# Replacements in a minibinder against a DUF551 domain-containing protein

The target was a DUF551 domain-containing protein from Oscillospiraceae.

Target sequence: MRAIDSDALKEYIKKTDLTAVERGALLQAISNMPTLTPPNEPLTLKELREMDDEPVWCCPKNDSAKGSWMIVGPNGCENITSFAIYDDYGTGWLAYRRPPEVSP

Starting binder sequence: PMRALRKLFLAILRAAKRAGIPLDIKNRDFAVAQYPFLRAIREAGKTMSKGEQRRLRRNVKKMYYELVAEVRAE

Structure prediction before any mutation:
């Protein structure tokens, strides 16, 4: 299975010789499709605070591979060895739903 | 308080080992398995000053490395 870029697909469809009705229906269908995987962008602080008691991957801002799984709590994220306080979220550390992929 | 925490964490580590879960904080299943222990630490710290909580966390971290090594040697 190959993932596709839905924005690129939309741009391609805009250039087809379909009728306006056909083109509109295809663009709407693409917009309504569920994603195959949930996105793994850095969580906003609002999103993170809403995930109370959920595991997240917490890492230094500049080195996502040096992170660890932590549990979201009221004052920050924690595990047995570490605590990441919300005060420096975004500047010192980021959280993800799962470890981000590291490109070769 | 450390005696009860030690007993609880040993039980978690042995259960994780029996289940084939790596004893590694970078493993999601192990992180989830720690949740009862994290709750116990949080409860123990509710009546503590900030200084006492830092000492508790330092002692717990030391205990983590000692017990993981012990269970791996079993």
């Amino acid at each position: 299975m190959r993932a596709i870029d839905s924005d690129a697909l939309k741009e391609y469809i805009k250039k087809t010789d379909l009728t306006a009705v056909e083109r509109g229906a295809l663009l709407q269908a693409i917009s309504n499709m569920p994603t195959l995987t949930p996105p793994n962008e850095p969580l906003t602080l609002k999103e993170l605070r809403e995930m109370d008691d959920e595991p997240v991957w917490c890492c230094p801002k500049n080195d996502s591979a040096k992170g660890s799984w932590m549990i979201v709590g009221p004052n920050g994220c924690e595990n047995i060895t570490s605590f990441a306080i919300y005060d420096d979220y975004g500047t010192g550390w980021l959280a993800y739903r799962r470890p981000p992929e590291v490109s070769p | 308080p450390m005696r009860a925490l030690r007993k609880l964490f040993l039980a978690i580590l042995r259960a994780a080992k029996r289940a084939g879960i790596p004893l590694d904080i970078k493993n999601r299943d192990f992180a989830v398995a720690q949740y009862p222990f994290l709750r116990a630490i949080r409860e123990a710290g509710k009546t503590m000053s900030k200084g006492e909580q830092r000492r508790l966390r330092r002692n717990v971290k030391k205990m983590y490395y000692e017990l993981v090594a012990e269970v791996r040697a079993e």

Every structure and outcome below reflects a computed view of the interface, not a laboratory measurement.

## Asparagine 27 to phenylalanine

The first mutant changed asparagine 27 to phenylalanine in a binder loop and came out far behind the starting design in the prediction. Asn27 had only grazed the target's Trp69, and the mutant could not be placed reliably on the target, so the contacts did not explain the loss. The starting design remained the current lead.

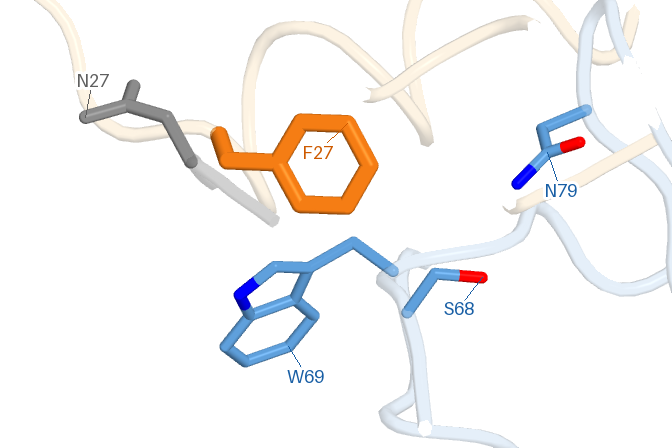
Asparagine 27 to phenylalanine, overlaid on the earlier design's pose, with the old side chain gray, the new one orange, and target Ser68, Trp69 and Asn79 blue. Dashes in these pictures mark polar contacts in a single prediction; a bond that most other predictions lack is treated as absent in the text.

## Isoleucine 25 to asparagine

Changing isoleucine 25 to asparagine, in the same loop, gave a better predicted binder. Ile25 had rested against target Ser68 and formed a backbone-to-backbone hydrogen bond with Trp69. Asn25 kept that bond, packed against target Asn79 instead of Ser68, and added a hydrogen bond to Thr81. A small amide probably suited these polar neighbors better than a branched hydrocarbon. This mutant became the current lead.

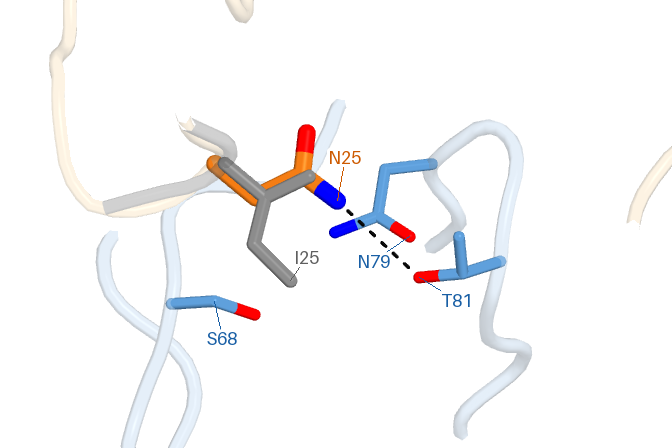
Isoleucine 25 to asparagine, with target Ser68, Asn79 and Thr81.

## Lysine 26 to tyrosine

The loop replacement of lysine 26 to tyrosine was inferior by the score and was dropped. Lys26 had lain against target Trp57, hydrogen-bonded to the backbone of Ala65 and Gly67, and bonded through its own backbone to Trp69. Tyr26 retained only the Trp57 contact, so the lost hydrogen bonds may have mattered in this version of the binder.

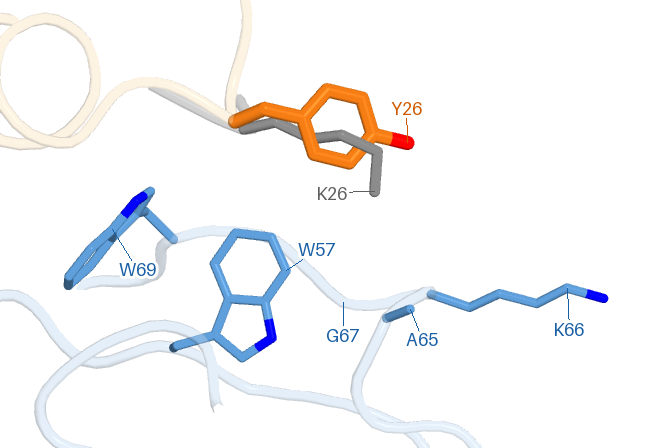
Lysine 26 to tyrosine, with target Trp57, Ala65, Gly67 and Trp69.

## Leucine 38 to tryptophan

In the binder's second helix, leucine 38 to tryptophan was expected to reduce affinity and was not kept. Leu38 had touched target Ile71, Glu78, Asn79 and Ile80, whereas Trp38 missed Ile80. Hydrogen bonds from binder Gln34 to target Ile80 and from binder Tyr35 to target Asp53 also disappeared, as did the salt bridge between binder Arg42 and target Glu78. The bulky indole may have displaced its neighbors along the helix.

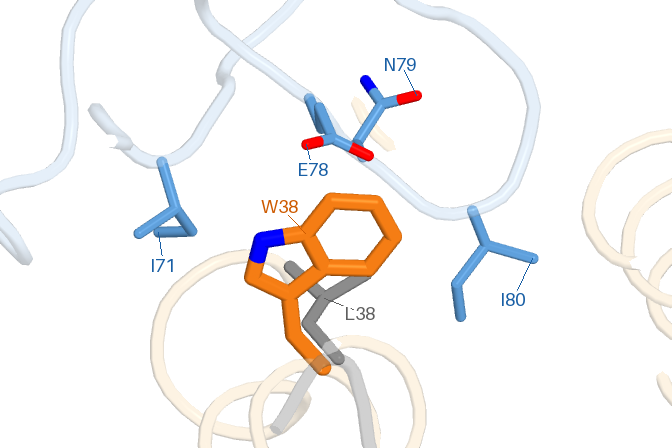
Leucine 38 to tryptophan, with target Ile71, Glu78, Asn79 and Ile80.

## Lysine 26 to proline

The mutant carrying lysine 26 to proline was a far poorer predicted binder than the current lead. No dependable bound arrangement emerged, so the fate of the lysine's contacts with target Trp57, Ala65, Gly67 and Trp69 was unknown. Proline lacks a backbone amide hydrogen and restricts the chain, either of which could have upset the loop.

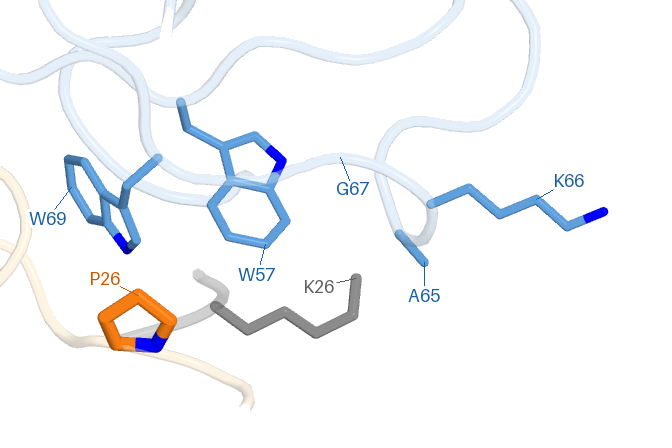
Lysine 26 to proline, overlaid on the earlier design's pose, with target Trp57, Ala65, Gly67 and Trp69.

## Phenylalanine 9 to leucine

In the binder's first helix, phenylalanine 9 to leucine came out far ahead in the prediction. Phe9 had packed against target Ile80, which the smaller Leu9 scarcely reached. The contacts alone did not account for so large a gain, although removing the ring may have eased crowding near Ile80. The current lead now carried both Leu9 and Asn25.

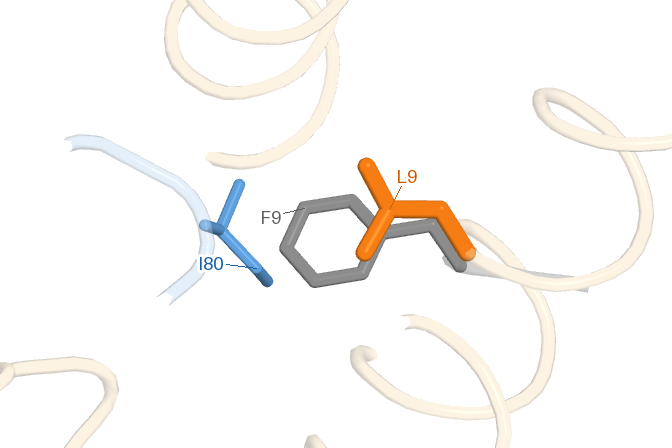
Phenylalanine 9 to leucine, beside target Ile80.

## Asparagine 25 to proline

Changing asparagine 25 to proline was expected to reduce affinity greatly, and Asn25 stayed. Pro25 preserved the backbone hydrogen bond with target Trp69 but lost the packing against Asn79 and the hydrogen bond to Thr81. The backbone bond alone was apparently insufficient, and the rigid, nonpolar ring may also have strained the loop.

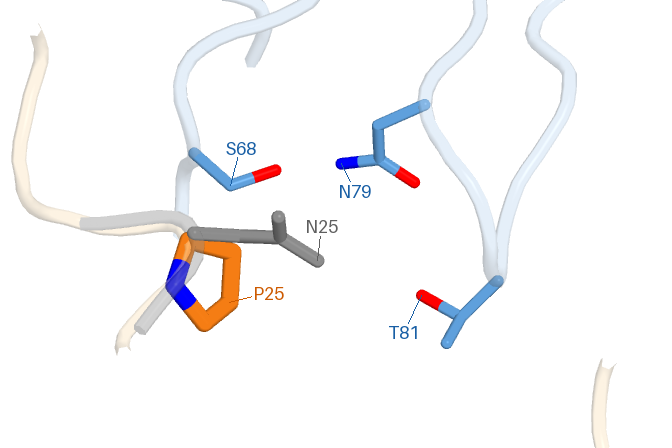
Asparagine 25 to proline, with target Ser68, Asn79 and Thr81.

## Glutamine 34 to leucine

Glutamine 34 to leucine, in the second helix, fell behind the current lead in the prediction. Gln34 had both packed against target Ile80 and hydrogen-bonded to its backbone, while Leu34 could only pack. Binder Leu9 gained contact with Ile80, but binder Arg28 and Leu38 lost theirs with target Pro55 and Glu78, respectively. The missing hydrogen bond was a plausible cause of the decline.

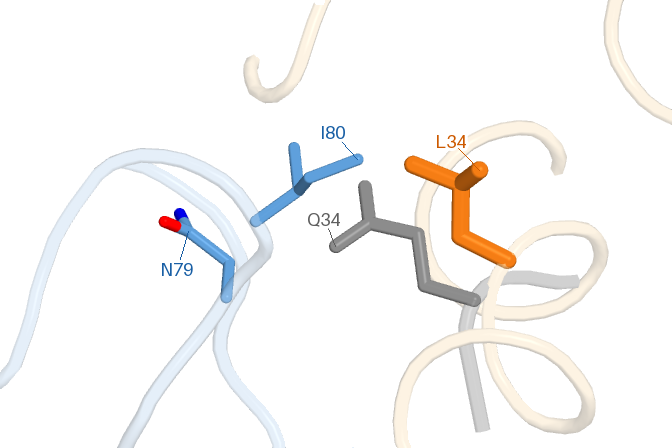
Glutamine 34 to leucine, with target Asn79 and Ile80.

## Tyrosine 35 to asparagine

One position along the helix, tyrosine 35 to asparagine came out about level with the current lead and was not adopted. Like Tyr35, Asn35 hydrogen-bonded to target Asp53 and touched Ile71, though it no longer packed against Asp53. The salt bridge to Asp53 passed from binder Arg42 to Arg39, and Arg42 met target Pro74. The aromatic ring thus seemed dispensable.

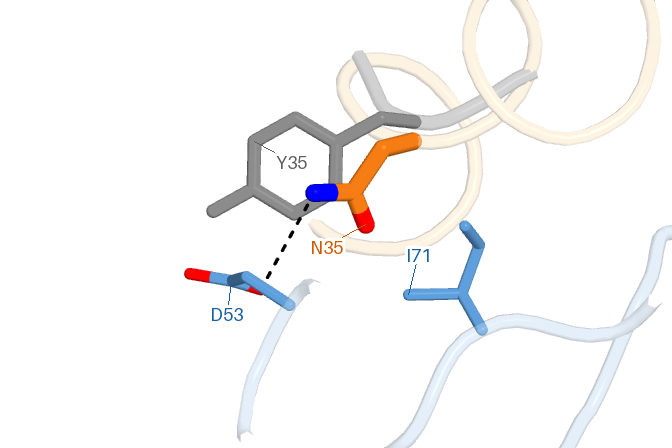
Tyrosine 35 to asparagine, with target Asp53 and Ile71.

## Glutamine 34 to phenylalanine

Changing glutamine 34 to phenylalanine produced a poorer predicted binder, leaving the current lead in place. Phe34 lay against target Ile80, and binder Leu9 gained contact there too, but the hydrogen bond to the Ile80 backbone was gone. Two different hydrophobic side chains had now fared alike, suggesting that packing could not substitute for the glutamine's amide.

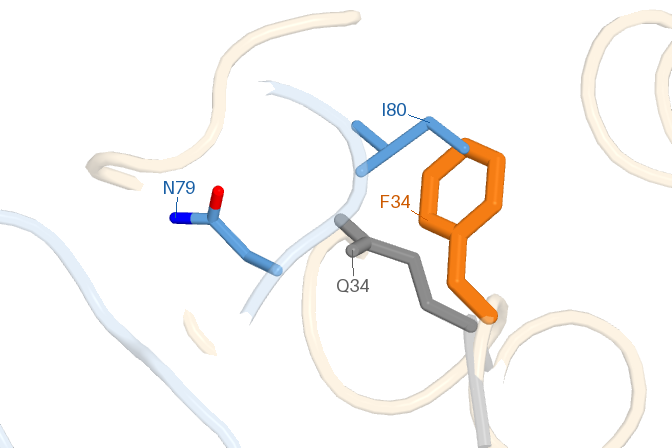
Glutamine 34 to phenylalanine, with target Asn79 and Ile80.

## Phenylalanine 37 to leucine

The second-helix replacement of phenylalanine 37 to leucine left predicted affinity about the same and was not carried forward. Both side chains rested on target Ile80, and binder Arg57 picked up a contact with target Phe83. An aliphatic group appeared to serve as well as a ring against this nonpolar partner.

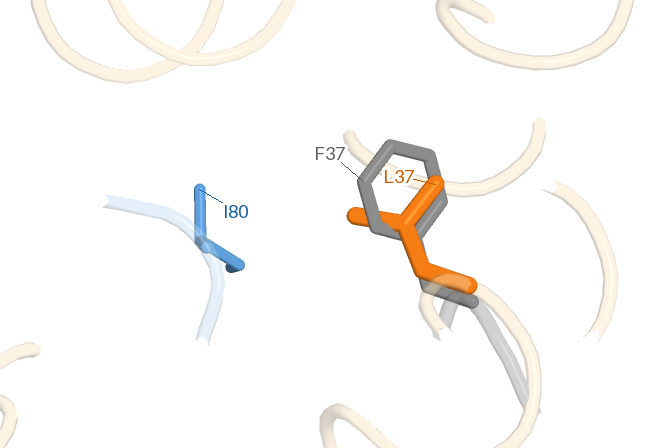
Phenylalanine 37 to leucine, beside target Ile80.

## Asparagine 25 to lysine

By the score, asparagine 25 to lysine was far inferior to the current lead. Lys25 held the backbone bond with target Trp69 but lay against Ser68, giving up Asn79 and Thr81. The original isoleucine had made the same contacts as this lysine, so length or charge may have added to the penalty.

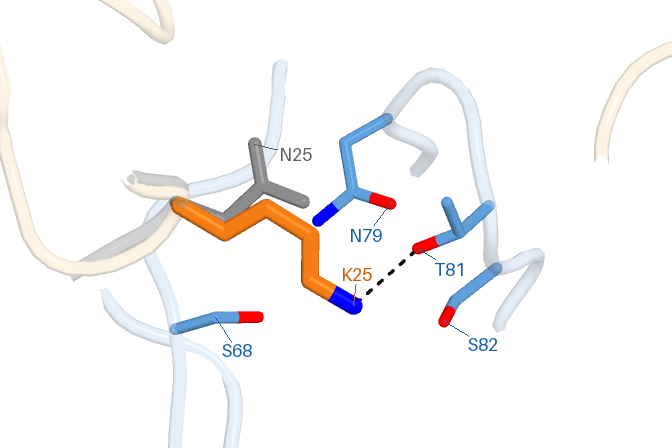
Asparagine 25 to lysine, with target Ser68, Asn79, Thr81 and Ser82.

## Tyrosine 35 to arginine

Tyrosine 35 to arginine was expected to enhance affinity. Arg35 kept the packing against target Asp53 and Ile71, and its hydrogen bond now went to the Asp53 backbone. Binder Arg39 took over the Asp53 salt bridge from Arg42, which gained contact with target Pro74. Because the same rearrangement had accompanied Asn35 without benefit, the gain more likely came from the arginine itself, perhaps through its bond to the backbone or its positive charge near the aspartate. Arg35 joined Leu9 and Asn25 in the current lead.

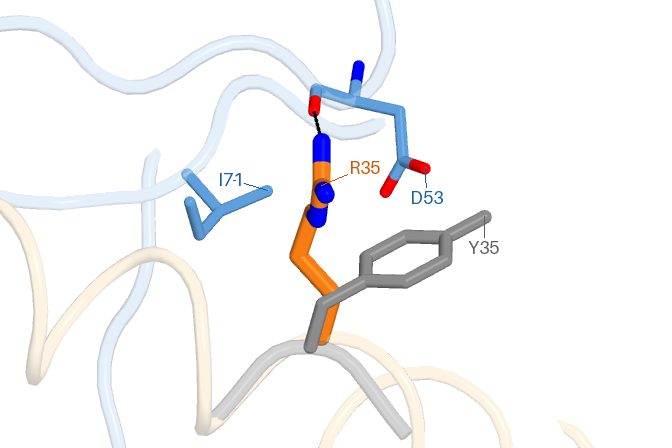
Tyrosine 35 to arginine, with target Asp53 and Ile71.

## Lysine 26 to tyrosine, alongside Leu9 and Arg35

Repeated on the updated binder, lysine 26 to tyrosine roughly matched the current lead in the prediction and was not retained. Tyr26 again kept the contact with target Trp57 and lost the bonds to Ala65 and Gly67. This time Lys26 had no backbone bond to target Trp69 to forfeit, which might explain why the earlier penalty did not recur.

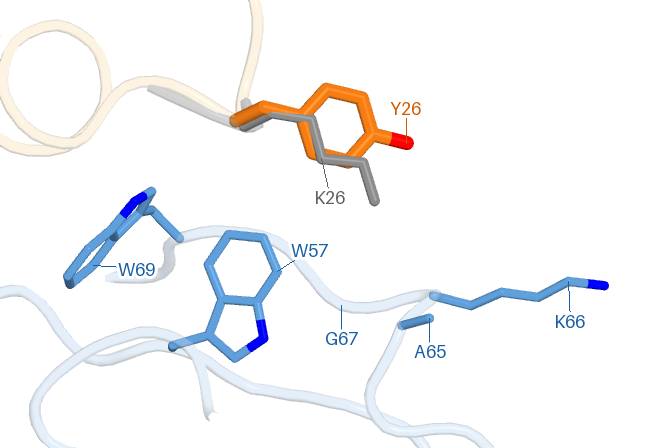
Lysine 26 to tyrosine, with target Trp57, Ala65, Gly67 and Trp69.

## Tyrosine 65 to glutamate

In the binder's third helix, tyrosine 65 to glutamate made little difference to the score, and the current lead stood. Tyr65 had only brushed target Thr81, and Glu65 made no consistent contact with the target. The position appeared too peripheral for the added charge to matter.

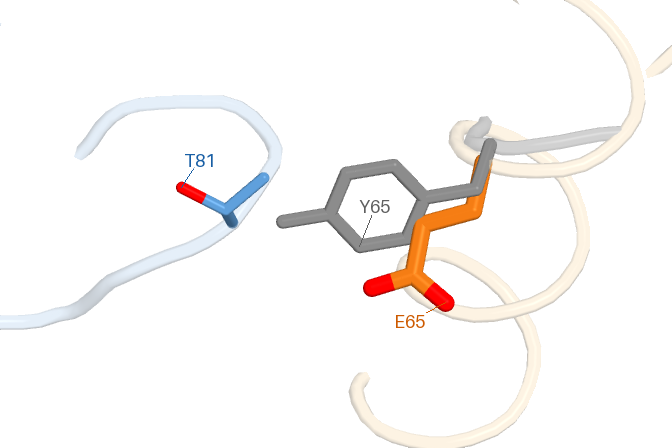
Tyrosine 65 to glutamate, with target Thr81.

## Alanine 31 to tyrosine

Alanine 31 to tyrosine, early in the second helix, came out far behind the current lead in the prediction. Ala31 had sat against target Trp69. Tyr31 kept that contact, reached Asn79 and hydrogen-bonded to Ser68, but binder Asn25 lost its hold on target Trp69, Asn79 and Thr81. The ring probably intruded into space that the binder's loop had occupied.

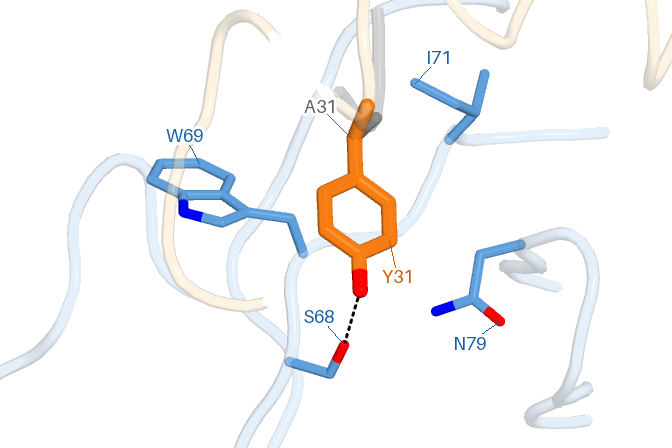
Alanine 31 to tyrosine, with target Ser68, Trp69, Ile71 and Asn79.

## Lysine 26 to methionine

Changing lysine 26 to methionine gave a comparable predicted binder, which did not displace the current lead. Met26 touched target Asn79 in place of Trp57, Ala65 and Gly67, and binder Ala31 gained contact with target Ile71. Binder Asn25 lost its contacts with target Trp69, Asn79 and Thr81. The new packing may have compensated; in any case, losing the Asn25 contacts did not always carry a penalty.

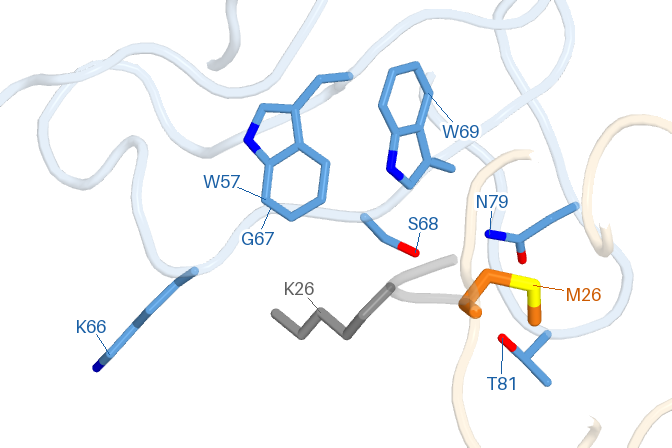
Lysine 26 to methionine, with target Trp57, Gly67, Trp69, Asn79 and Thr81.

## Phenylalanine 37 to valine

Phenylalanine 37 to valine was about even with the current lead by the score and was set aside. Val37 still reached target Ile80, and binder Leu38 gained contact with that residue. Together with the leucine mutant at position 37, this suggested a tolerance for hydrophobic side chains of quite different sizes.

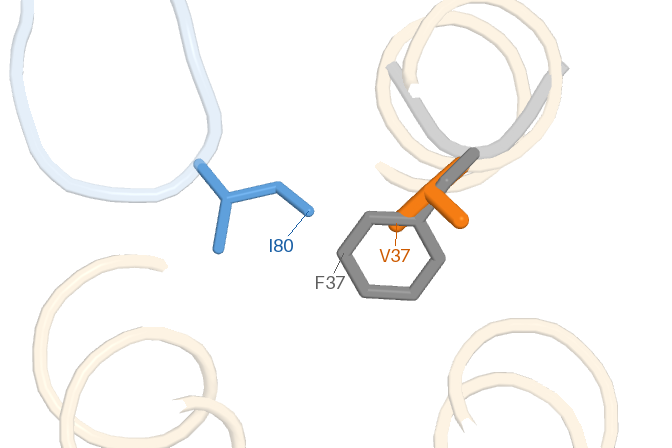
Phenylalanine 37 to valine, beside target Ile80.

## Alanine 31 to phenylalanine

Alanine 31 to phenylalanine was expected to reduce affinity sharply and was not kept. Where Ala31 had met only target Trp69, Phe31 also reached Pro55, Met70, Ile71 and Asn79. As with Tyr31, binder Asn25 lost its contacts with target Trp69, Asn79 and Thr81. The shared outcome implicated the bulk of the ring rather than the tyrosine's hydroxyl.

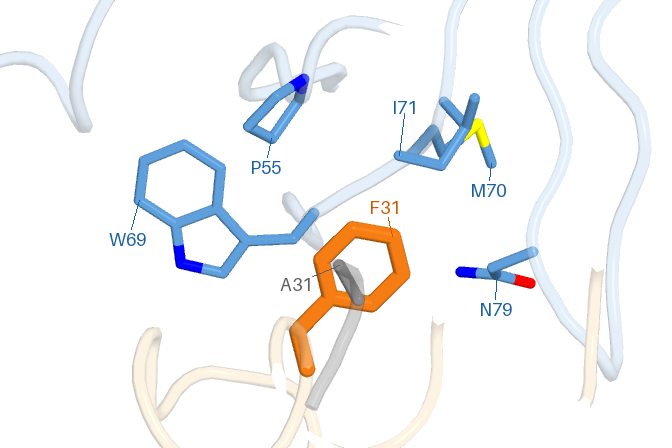
Alanine 31 to phenylalanine, with target Pro55, Trp69, Met70, Ile71 and Asn79.

## The final design

The best design combined phenylalanine 9 to leucine, isoleucine 25 to asparagine and tyrosine 35 to arginine. It was a far better predicted binder than the starting design, and its interface was modeled with confidence.

Final binder sequence: PMRALRKLLLAILRAAKRAGIPLDNKNRDFAVAQRPFLRAIREAGKTMSKGEQRRLRRNVKKMYYELVAEVRAE

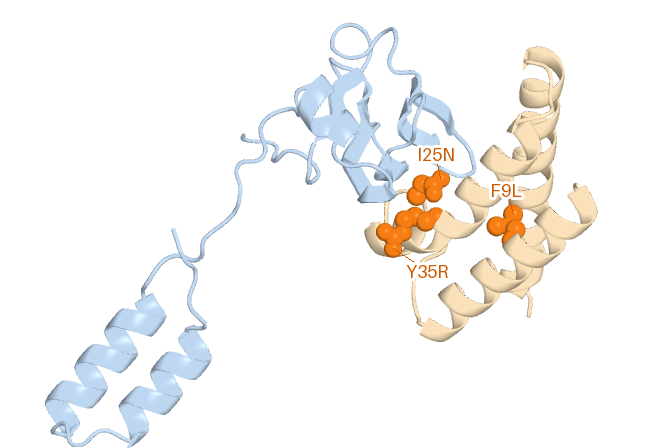
The final complex, with the target pale blue, the binder pale orange, and side chains that differ from the start as orange spheres.

## What the predictions favored

The modeled interface rested mainly on the binder's second helix and the loop before it. The predictions favored a short amide at position 25, facing target Asn79 and Thr81, and the small alanine at 31, against target Trp69. Farther along, they preferred glutamine at 34 to bond with the target's Ile80 backbone, arginine at 35 beside the acidic Asp53, and a medium-sized hydrophobic residue, leucine, at 38 against Ile71. In the first helix, leucine was strongly preferred to phenylalanine at 9, despite making less contact.

Several other binder residues contributed contacts but were never varied. Arg39 formed a salt bridge with target Asp53, and Arg42 and Arg57 did so with target Glu78. Arg28 and Val32 lay against target Pro55, and Lys61 and Tyr64 against target Thr81.

Binder position 37 accepted smaller hydrophobic residues, 65 accepted glutamate, and 26 accepted tyrosine or methionine once Leu9 and Arg35 were present. The predictions argued against proline at 25 or 26, lysine at 25, phenylalanine at 27, aromatic rings at 31, purely hydrophobic side chains at 34 and tryptophan at 38.